The target is a RusA-like crossover junction endodeoxyribonuclease from Actinomyces.

Target sequence: MTTNAITTGAGVLVWEAPMRLAAADVLTGNGRDGRREKIRKTRAIRTVAEATARYRRAPHLHRARIVIGVDYPDRRRRDIHNLHWTVKPLVDGLTRAGLLPDDDDRHLDGITLQPSGRLSPKILGQRTYTFHIHVYQEPQP

Starting binder sequence: NPLKAMYQRKAAKHGKRIKELERLLDEEYNSKKSTIKKMNELLTELVIVIAMKRSMENKVDAMN

The two are predicted to dock like this:
């Protein structure tokens, strides 16, 4: 297959929004969080993402590709792969707001998570992460 | 306990701010003069104040 959407398509940026989280609410797969704490953070992230999509008027798309740039709270070295624990409920929240039909994985062309090279500020004395969400609509076949 | 009472007062203050922020978000969403910048600012503050309230509540719970 030489003509798949990844190799031939340039998606159009159709929506973007920043989503901040207090550092204490970010999931990284850390073994220190108990089961109840992981569930609580998952729900919080999902709720915040859903609210962000609602209040920022996210479009309703059939298919999308999502790119998320991450601002860390400090310069300490981190493994960005650990943030997939946060990205999962984040995308679920966007879906619940209607960005994509239900939770069908065929509607996502891909999720790219990358450091932005910028730091996220303290806000009201709290260390934060910022997730810069970019949603691209791929050309319909 | 004066320290516990202080955390309880801070949690209550954050709770009041959360309700006000929810009202401001709805007002901004329905406003003809709505701006992306203002919406992002309100969403950011809401999320952070929720985390602050939970932090105070956790401190109270740790004293039990």
């Amino acid at each position: 297959m030489t003509t798949n959407a990844i190799t031939t398509g340039a998606g159009v940026l159709v929506w973007e929004a920043p989503m901040r989280l207090a550092a204490a609410d970010v999931l990284t797969g850390n073994g220190r969080d108990g089961r109840r704490e992981k569930i609580r953070k998952t729900r919080a992230i999902r709720t915040v993402a859903e609210a962000t999509a609602r209040y920022r008027r996210a479009p309703h798309l059939h298919r999308a590709r999502i790119v998320i740039g991450v601002d860390y709270p400090d310069r300490r070295r981190r493994d960005i792969h650990n943030l997939h624990w946060t990205v999962k409920p984040l995308v679920d929240g966007l879906t619940r707001a209607g960005l994509l039909p239900d939770d069908d994985d065929r509607h996502l062309d891909g999720i790219t998570l990358q450091p932005s090279g910028r730091l996220s500020p303290k806000i009201l004395g709290q260390r934060t992460y910022t997730f810069h969400i970019h949603v691209y609509q791929e050309p319909q076949p | 306990n004066p320290l516990k009472a202080m955390y309880q007062r801070k949690a209550a203050k954050h709770g009041k701010r959360i309700k006000e922020l929810e009202r401001l978000l709805d007002e901004e969403y329905n406003s003809k003069k709505s701006t992306i910048k203002k919406m992002n600012e309100l969403l950011t503050e809401l999320v952070i104040v929720i985390a602050m309230k939970r932090s105070m509540e956790n401190k109270v719970d740790a004293m039990n």

Every structure and every effect on binding described here is predicted by computation, not measured.

## Mutant 1: L25W/T44Y

What happens when L25W/T44Y puts an aromatic residue in each binder helix?

Prediction: Predicted affinity decreases sharply, so the starting design remains the baseline. There, binder Leu25 rests against target Tyr55, and binder Thr44 against target Arg20 and Ile123. The mutant cannot be placed reliably on the target. Either ring may be too bulky, but their effects cannot be separated.

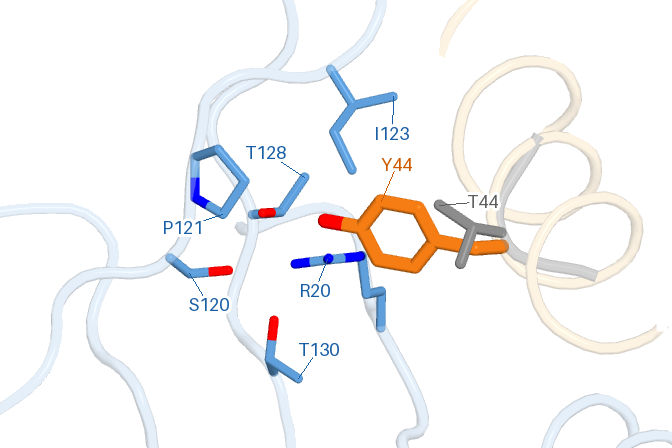
T44Y overlaid on the baseline pose near target Arg20 and Ile123, with the old side chain gray, the new one orange and target residues blue. Only one of the repeated predictions is pictured each time, with dashes for its possible hydrogen bonds; a bond that most other predictions lack is treated as absent in the text.

## Mutant 2: Y29V

How does Y29V, in the binder's first helix, compare with the baseline?

Prediction: It brings a large predicted loss. Binder Tyr29 lies against target Tyr55 and Arg57 and makes a backbone hydrogen bond to the latter. With valine, no dependable binding arrangement emerges, perhaps because a short, branched side chain cannot cover the same surface.

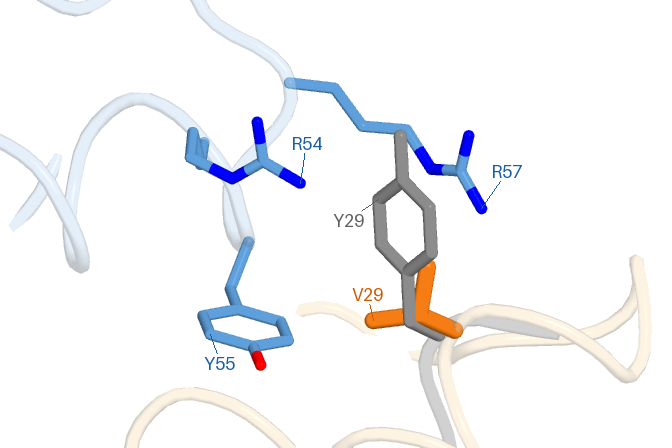
Y29V overlaid on the baseline pose, with target Arg54, Tyr55 and Arg57.

## Mutant 3: M39R

What does M39R do in the binder's second helix?

Prediction: It is computed to be strongly unfavorable. Binder Met39 touches target Tyr55 and Arg56. Arginine keeps the Tyr55 contact and hydrogen-bonds to that residue's backbone, but leaves Arg56 and brings a positive charge near target Arg57. Repulsion and lost packing probably outweigh the new bond.

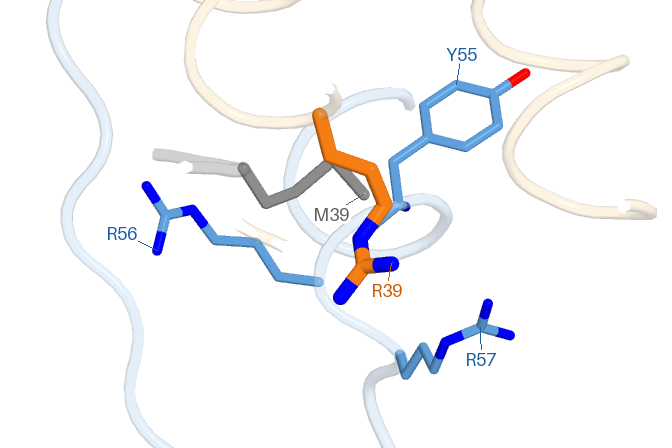
M39R beside target Tyr55, Arg56 and Arg57.

## Mutant 4: T44R

Is T44R, in the second helix, expected to help or hurt?

Prediction: It is expected to hurt badly. The compact threonine fits against target Arg20 and Ile123, whereas the mutant has no reliable placement. Charge repulsion from Arg20 may contribute, although crowding would account for both this result and the earlier one with tyrosine.

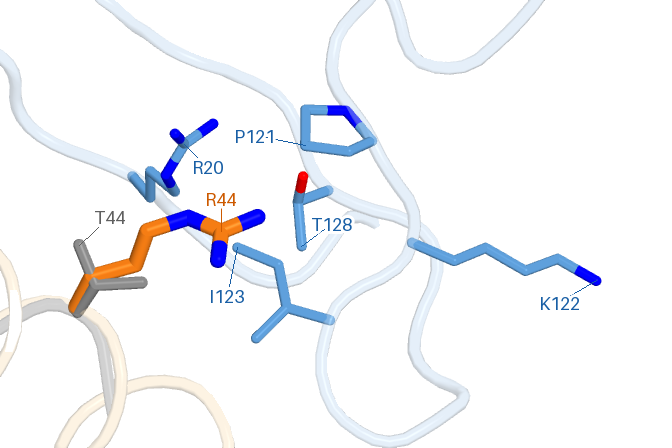
T44R overlaid on the baseline pose, with target Arg20, Lys122 and Ile123.

## Mutant 5: A51G

What follows when A51G removes a methyl group from the second helix?

Prediction: Predicted binding is greatly reduced. Binder Ala51 only grazes target Ala22 and Asp25, and glycine still grazes Asp25, so local contacts explain little. Glycine may loosen the helix, which would fit the loss of packing farther away on target Pro18 and Arg56.

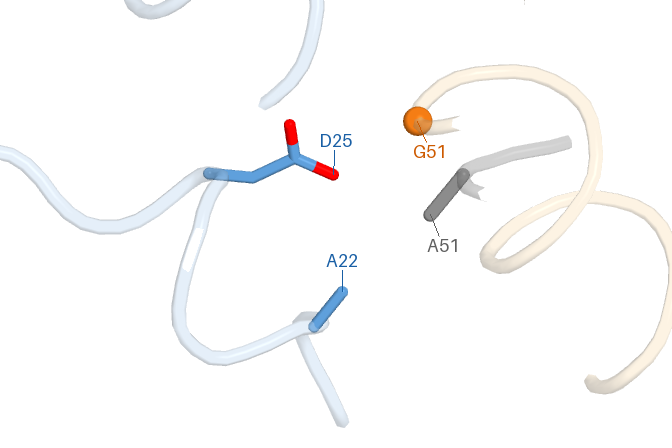
A51G beside target Ala22 and Asp25.

## Mutant 6: L43I/N58Q

How does the second-helix pair L43I/N58Q fare?

Prediction: Predicted affinity increases, and both replacements enter the baseline. Binder Leu43 contacts target Ala51, Thr52 and Tyr55, while isoleucine meets target Arg56 instead. Binder Asn58 has no steady partner, but the longer glutamine reaches target Glu37. Elsewhere, binder Ile50 gains contact with target Thr47 and binder Glu57 forms a salt bridge with target Arg40, although some packing on target Pro18 and Arg56 disappears. Neither replacement can be credited alone.

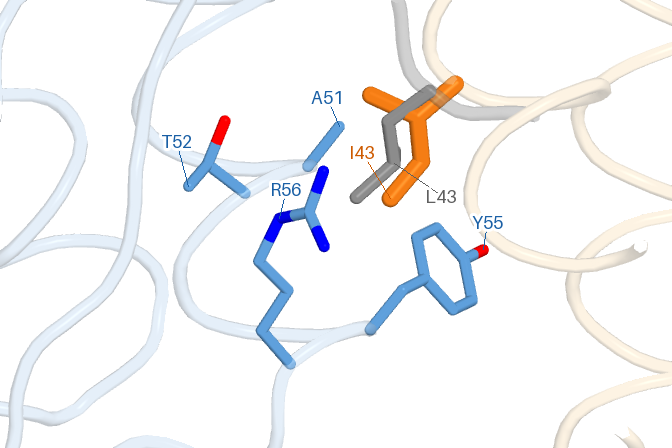
L43I among target Ala51, Thr52, Tyr55 and Arg56.

## Mutant 7: L25A/N40E

What comes of L25A/N40E, one replacement in each helix?

Prediction: The predicted loss is large. Binder Ala25 lacks leucine's contact with target Tyr55, and binder Glu40 lies against that tyrosine, abandoning asparagine's hydrogen bond to target Arg56. The binder shifts, and its Asp26 and Tyr29 lose hydrogen bonds to the target. The first helix seems to lose its anchorage, though either replacement could be responsible.

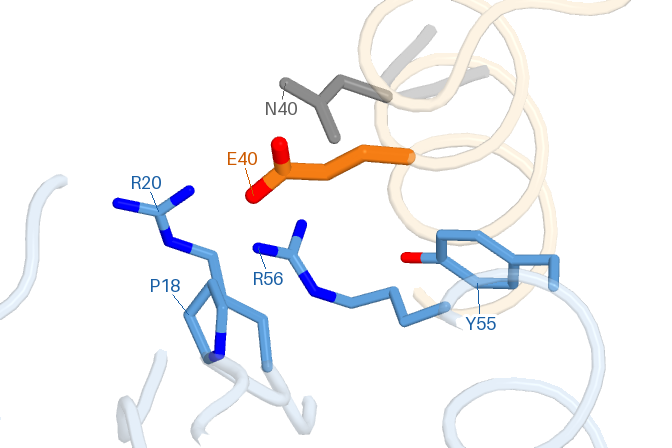
N40E with target Pro18, Arg20, Tyr55 and Arg56.

## Mutant 8: E57I

What happens when E57I makes a charged second-helix position hydrophobic?

Prediction: Predicted affinity falls steeply. Isoleucine still touches target Arg40 but cannot reproduce glutamate's salt bridge to it, and contacts with target Glu37, Arg56 and Leu124 drop away elsewhere. An acidic side chain appears to suit this basic neighbor better.

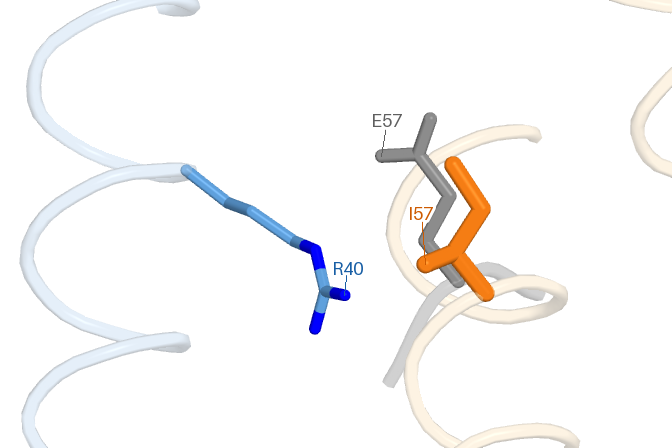
E57I beside target Arg40.

## Mutant 9: E22D/R54E

What is the effect of E22D/R54E, which shortens one side chain and reverses another's charge?

Prediction: The pair is computed to be highly unfavorable. Binder Glu22, in the first helix, only brushes target Tyr55. Binder Arg54, in the second, forms salt bridges with target Asp25 and Glu37. The mutant yields no trustworthy complex. Repulsion between binder Glu54 and those acids is plausible, but is not tested separately.

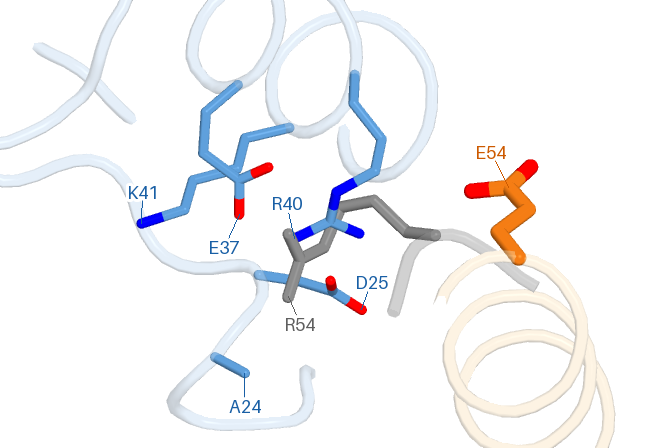
R54E with target Asp25, Glu37, Arg40 and Lys41.

## Mutant 10: D26P/I43M

How does D26P/I43M, spanning both helices, compare with the baseline?

Prediction: Predicted binding is much reduced. In the baseline, binder Asp26 hydrogen-bonds to target Tyr55 and binder Ile43 touches target Arg56. The mutant's placement is too uncertain to assign contacts. Proline may disrupt the first helix, although methionine could also contribute.

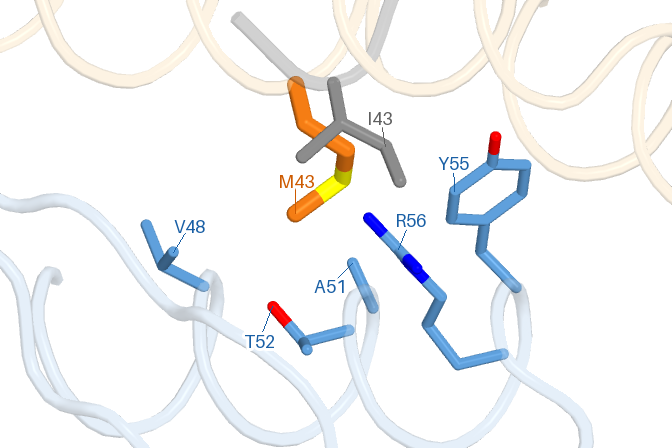
I43M with target Val48, Ala51, Thr52, Tyr55 and Arg56.

## Mutant 11: D61S

What does D61S do near the end of the second helix?

Prediction: It is expected to hurt considerably. Binder Asp61 forms salt bridges with target Arg36 and Arg40, while serine offers just a hydrogen bond to Arg40. Pairing with the arginines seems to be worth more than relieving repulsion from nearby target Glu37.

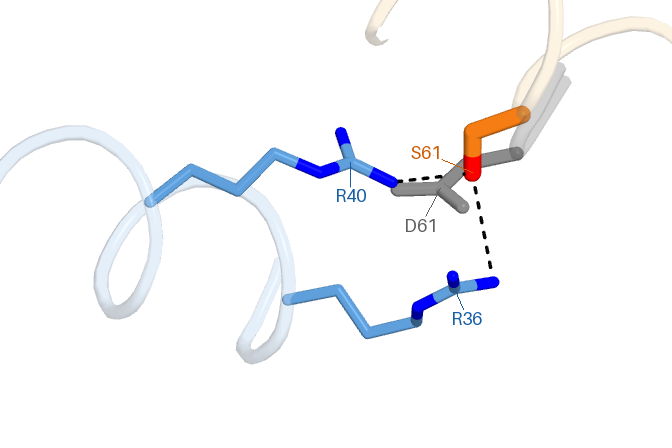
D61S beside target Arg36 and Arg40.

## Mutant 12: Y29H

What happens when Y29H exchanges one first-helix ring for another?

Prediction: Predicted affinity decreases greatly. Tyrosine spans target Tyr55 and Arg57 and hydrogen-bonds to the arginine, whereas histidine leaves the binder without a convincing placement. Together with the valine result, this suggests that the site needs tyrosine's size and possibly its hydroxyl.

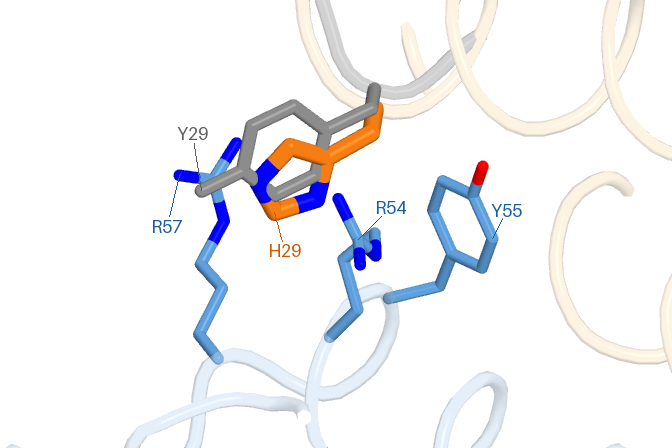
Y29H overlaid on the baseline pose, with target Arg54, Tyr55 and Arg57.

## Mutant 13: Q58D

How does Q58D, which adds an acid to the second helix, fare?

Prediction: Predicted binding is essentially unchanged, and the baseline keeps Gln58. Both side chains touch target Glu37. Aspartate adds a salt bridge to target Arg40 but also sets its negative charge beside that glutamate, so attraction and repulsion may cancel.

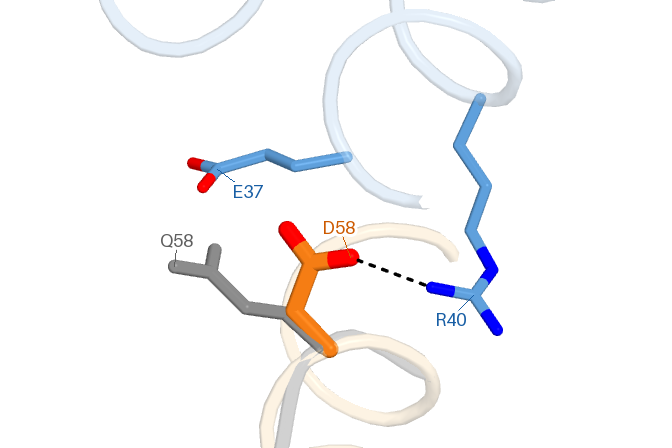
Q58D with target Glu37 and Arg40.

## Mutant 14: R54N

What follows when R54N puts a shorter, neutral side chain in the second helix?

Prediction: Predicted binding is improved, and Asn54 joins the baseline. Arginine pairs with target Asp25 and Glu37 but sits close to positively charged target Lys41. Asparagine hydrogen-bonds to Asp25 and still touches target Arg40, which gains a hydrogen bond from binder Gln58 and loses its salt bridge with binder Glu57. A neutral amide may suit this patch of mixed charges because it repels neither kind.

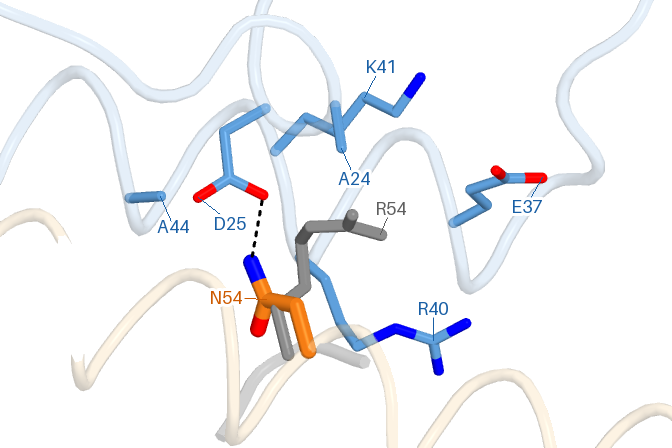
R54N among target Asp25, Glu37, Arg40 and Lys41.

## Mutant 15: N40D

What does N40D, from amide to acid in the second helix, change?

Prediction: Predicted affinity stays about level, so the binder retains Asn40. Its hydrogen bond to target Arg56 becomes a salt bridge in the mutant. Either short polar side chain appears adequate, with the added attraction perhaps offset by the cost of shedding water.

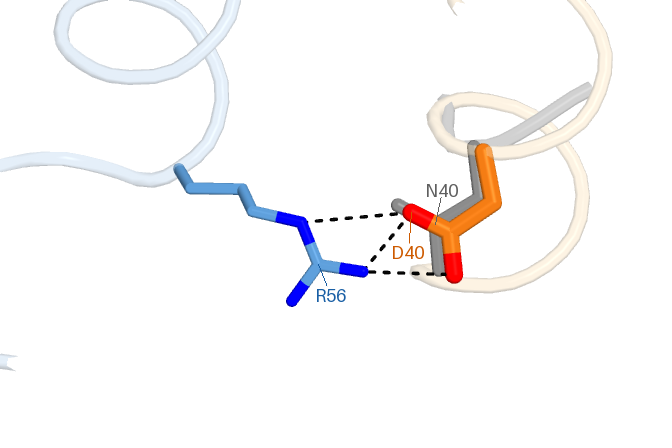
N40D beside target Arg56.

## Mutant 16: D26H

Is D26H, in the first helix, expected to help or hurt?

Prediction: It is computed to be roughly neutral, and the baseline keeps Asp26. Aspartate touches and hydrogen-bonds to target Tyr55, which histidine only skims. That bond seems dispensable, so its removal is unlikely to explain the earlier predicted loss with D26P/I43M.

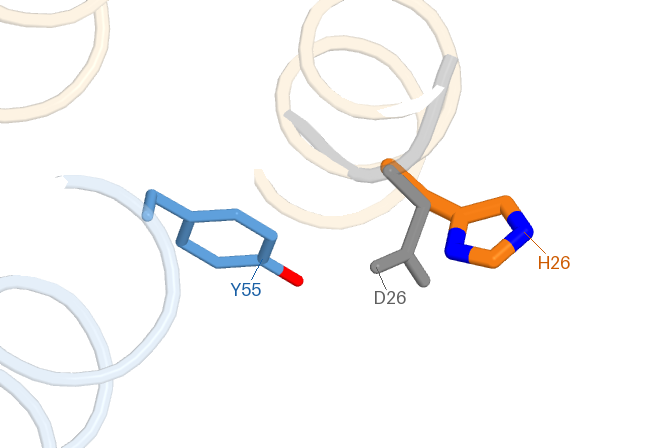
D26H beside target Tyr55.

## Mutant 17: E22F/V47A

What comes of E22F/V47A, which enlarges a first-helix side chain and trims a second-helix one?

Prediction: The result is a predicted gain, and both replacements are kept. Binder Glu22 scarcely reaches target Thr47 and Tyr55, whereas phenylalanine settles against the tyrosine. Binder Val47 contacts target Arg20, Leu21 and Val48, and alanine retains only Val48. Packing on target Pro18 and Arg56 also returns. Aromatic contact, a closer fit of the helix, or both may be responsible.

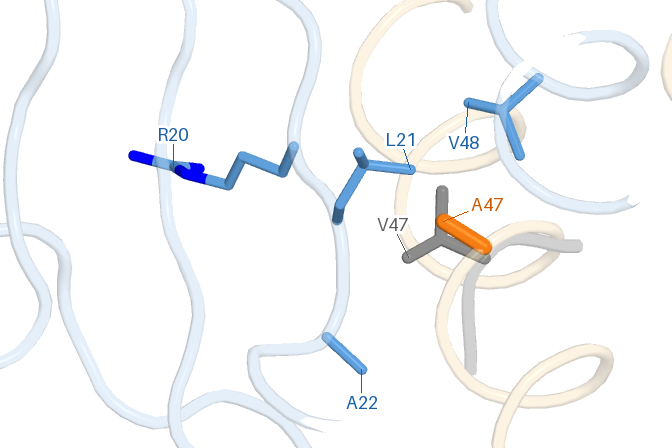
V47A with target Arg20, Leu21, Ala22 and Val48.

## What the target wants

The best design overall carries E22F/L43I/V47A/R54N/N58Q. Its predicted binding is far better than that of the start, and its interface is modelled with confidence.

Final binder sequence: NPLKAMYQRKAAKHGKRIKELFRLLDEEYNSKKSTIKKMNELITELAIVIAMKNSMEQKVDAMN

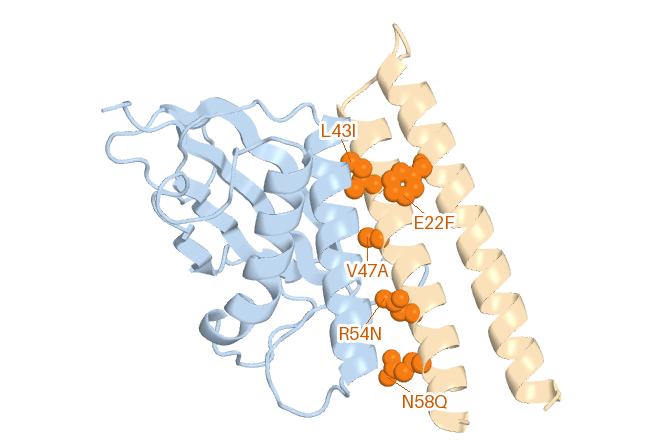
The final complex, with the target pale blue, the binder pale orange and side chains that differ from the start as orange spheres.

Around target Tyr55, Arg56 and Arg57, the predictions favor aromatic and hydrophobic cover from binder Phe22, Leu25, Tyr29, Ile36 and Met39, with the most direct evidence for Tyr29 and Met39. Binder position 40 accepts asparagine or aspartate as a partner for target Arg56, and position 26 tolerates histidine.

Along the middle of the second helix, they favor compact residues at binder positions 44, 47 and 51, with Ile48 and Ile50 supplying hydrophobic contact. Farther along, they favor neutral, polar Asn54 facing target Asp25, glutamine or aspartate at 58, and acids at 57 and 61 near target Arg36 and Arg40. The predicted gains involving binder Phe22, Ile43, Ala47 and Gln58 come only from paired replacements.

The predictions argue against smaller residues at binder position 29, arginine at 39 or 44, glycine at 51, and removing the acid at 57 or 61. Less certainly, because each comes with a second replacement, they also discourage tryptophan or alanine at 25, proline at 26, tyrosine at 44, and glutamate at 40 or 54.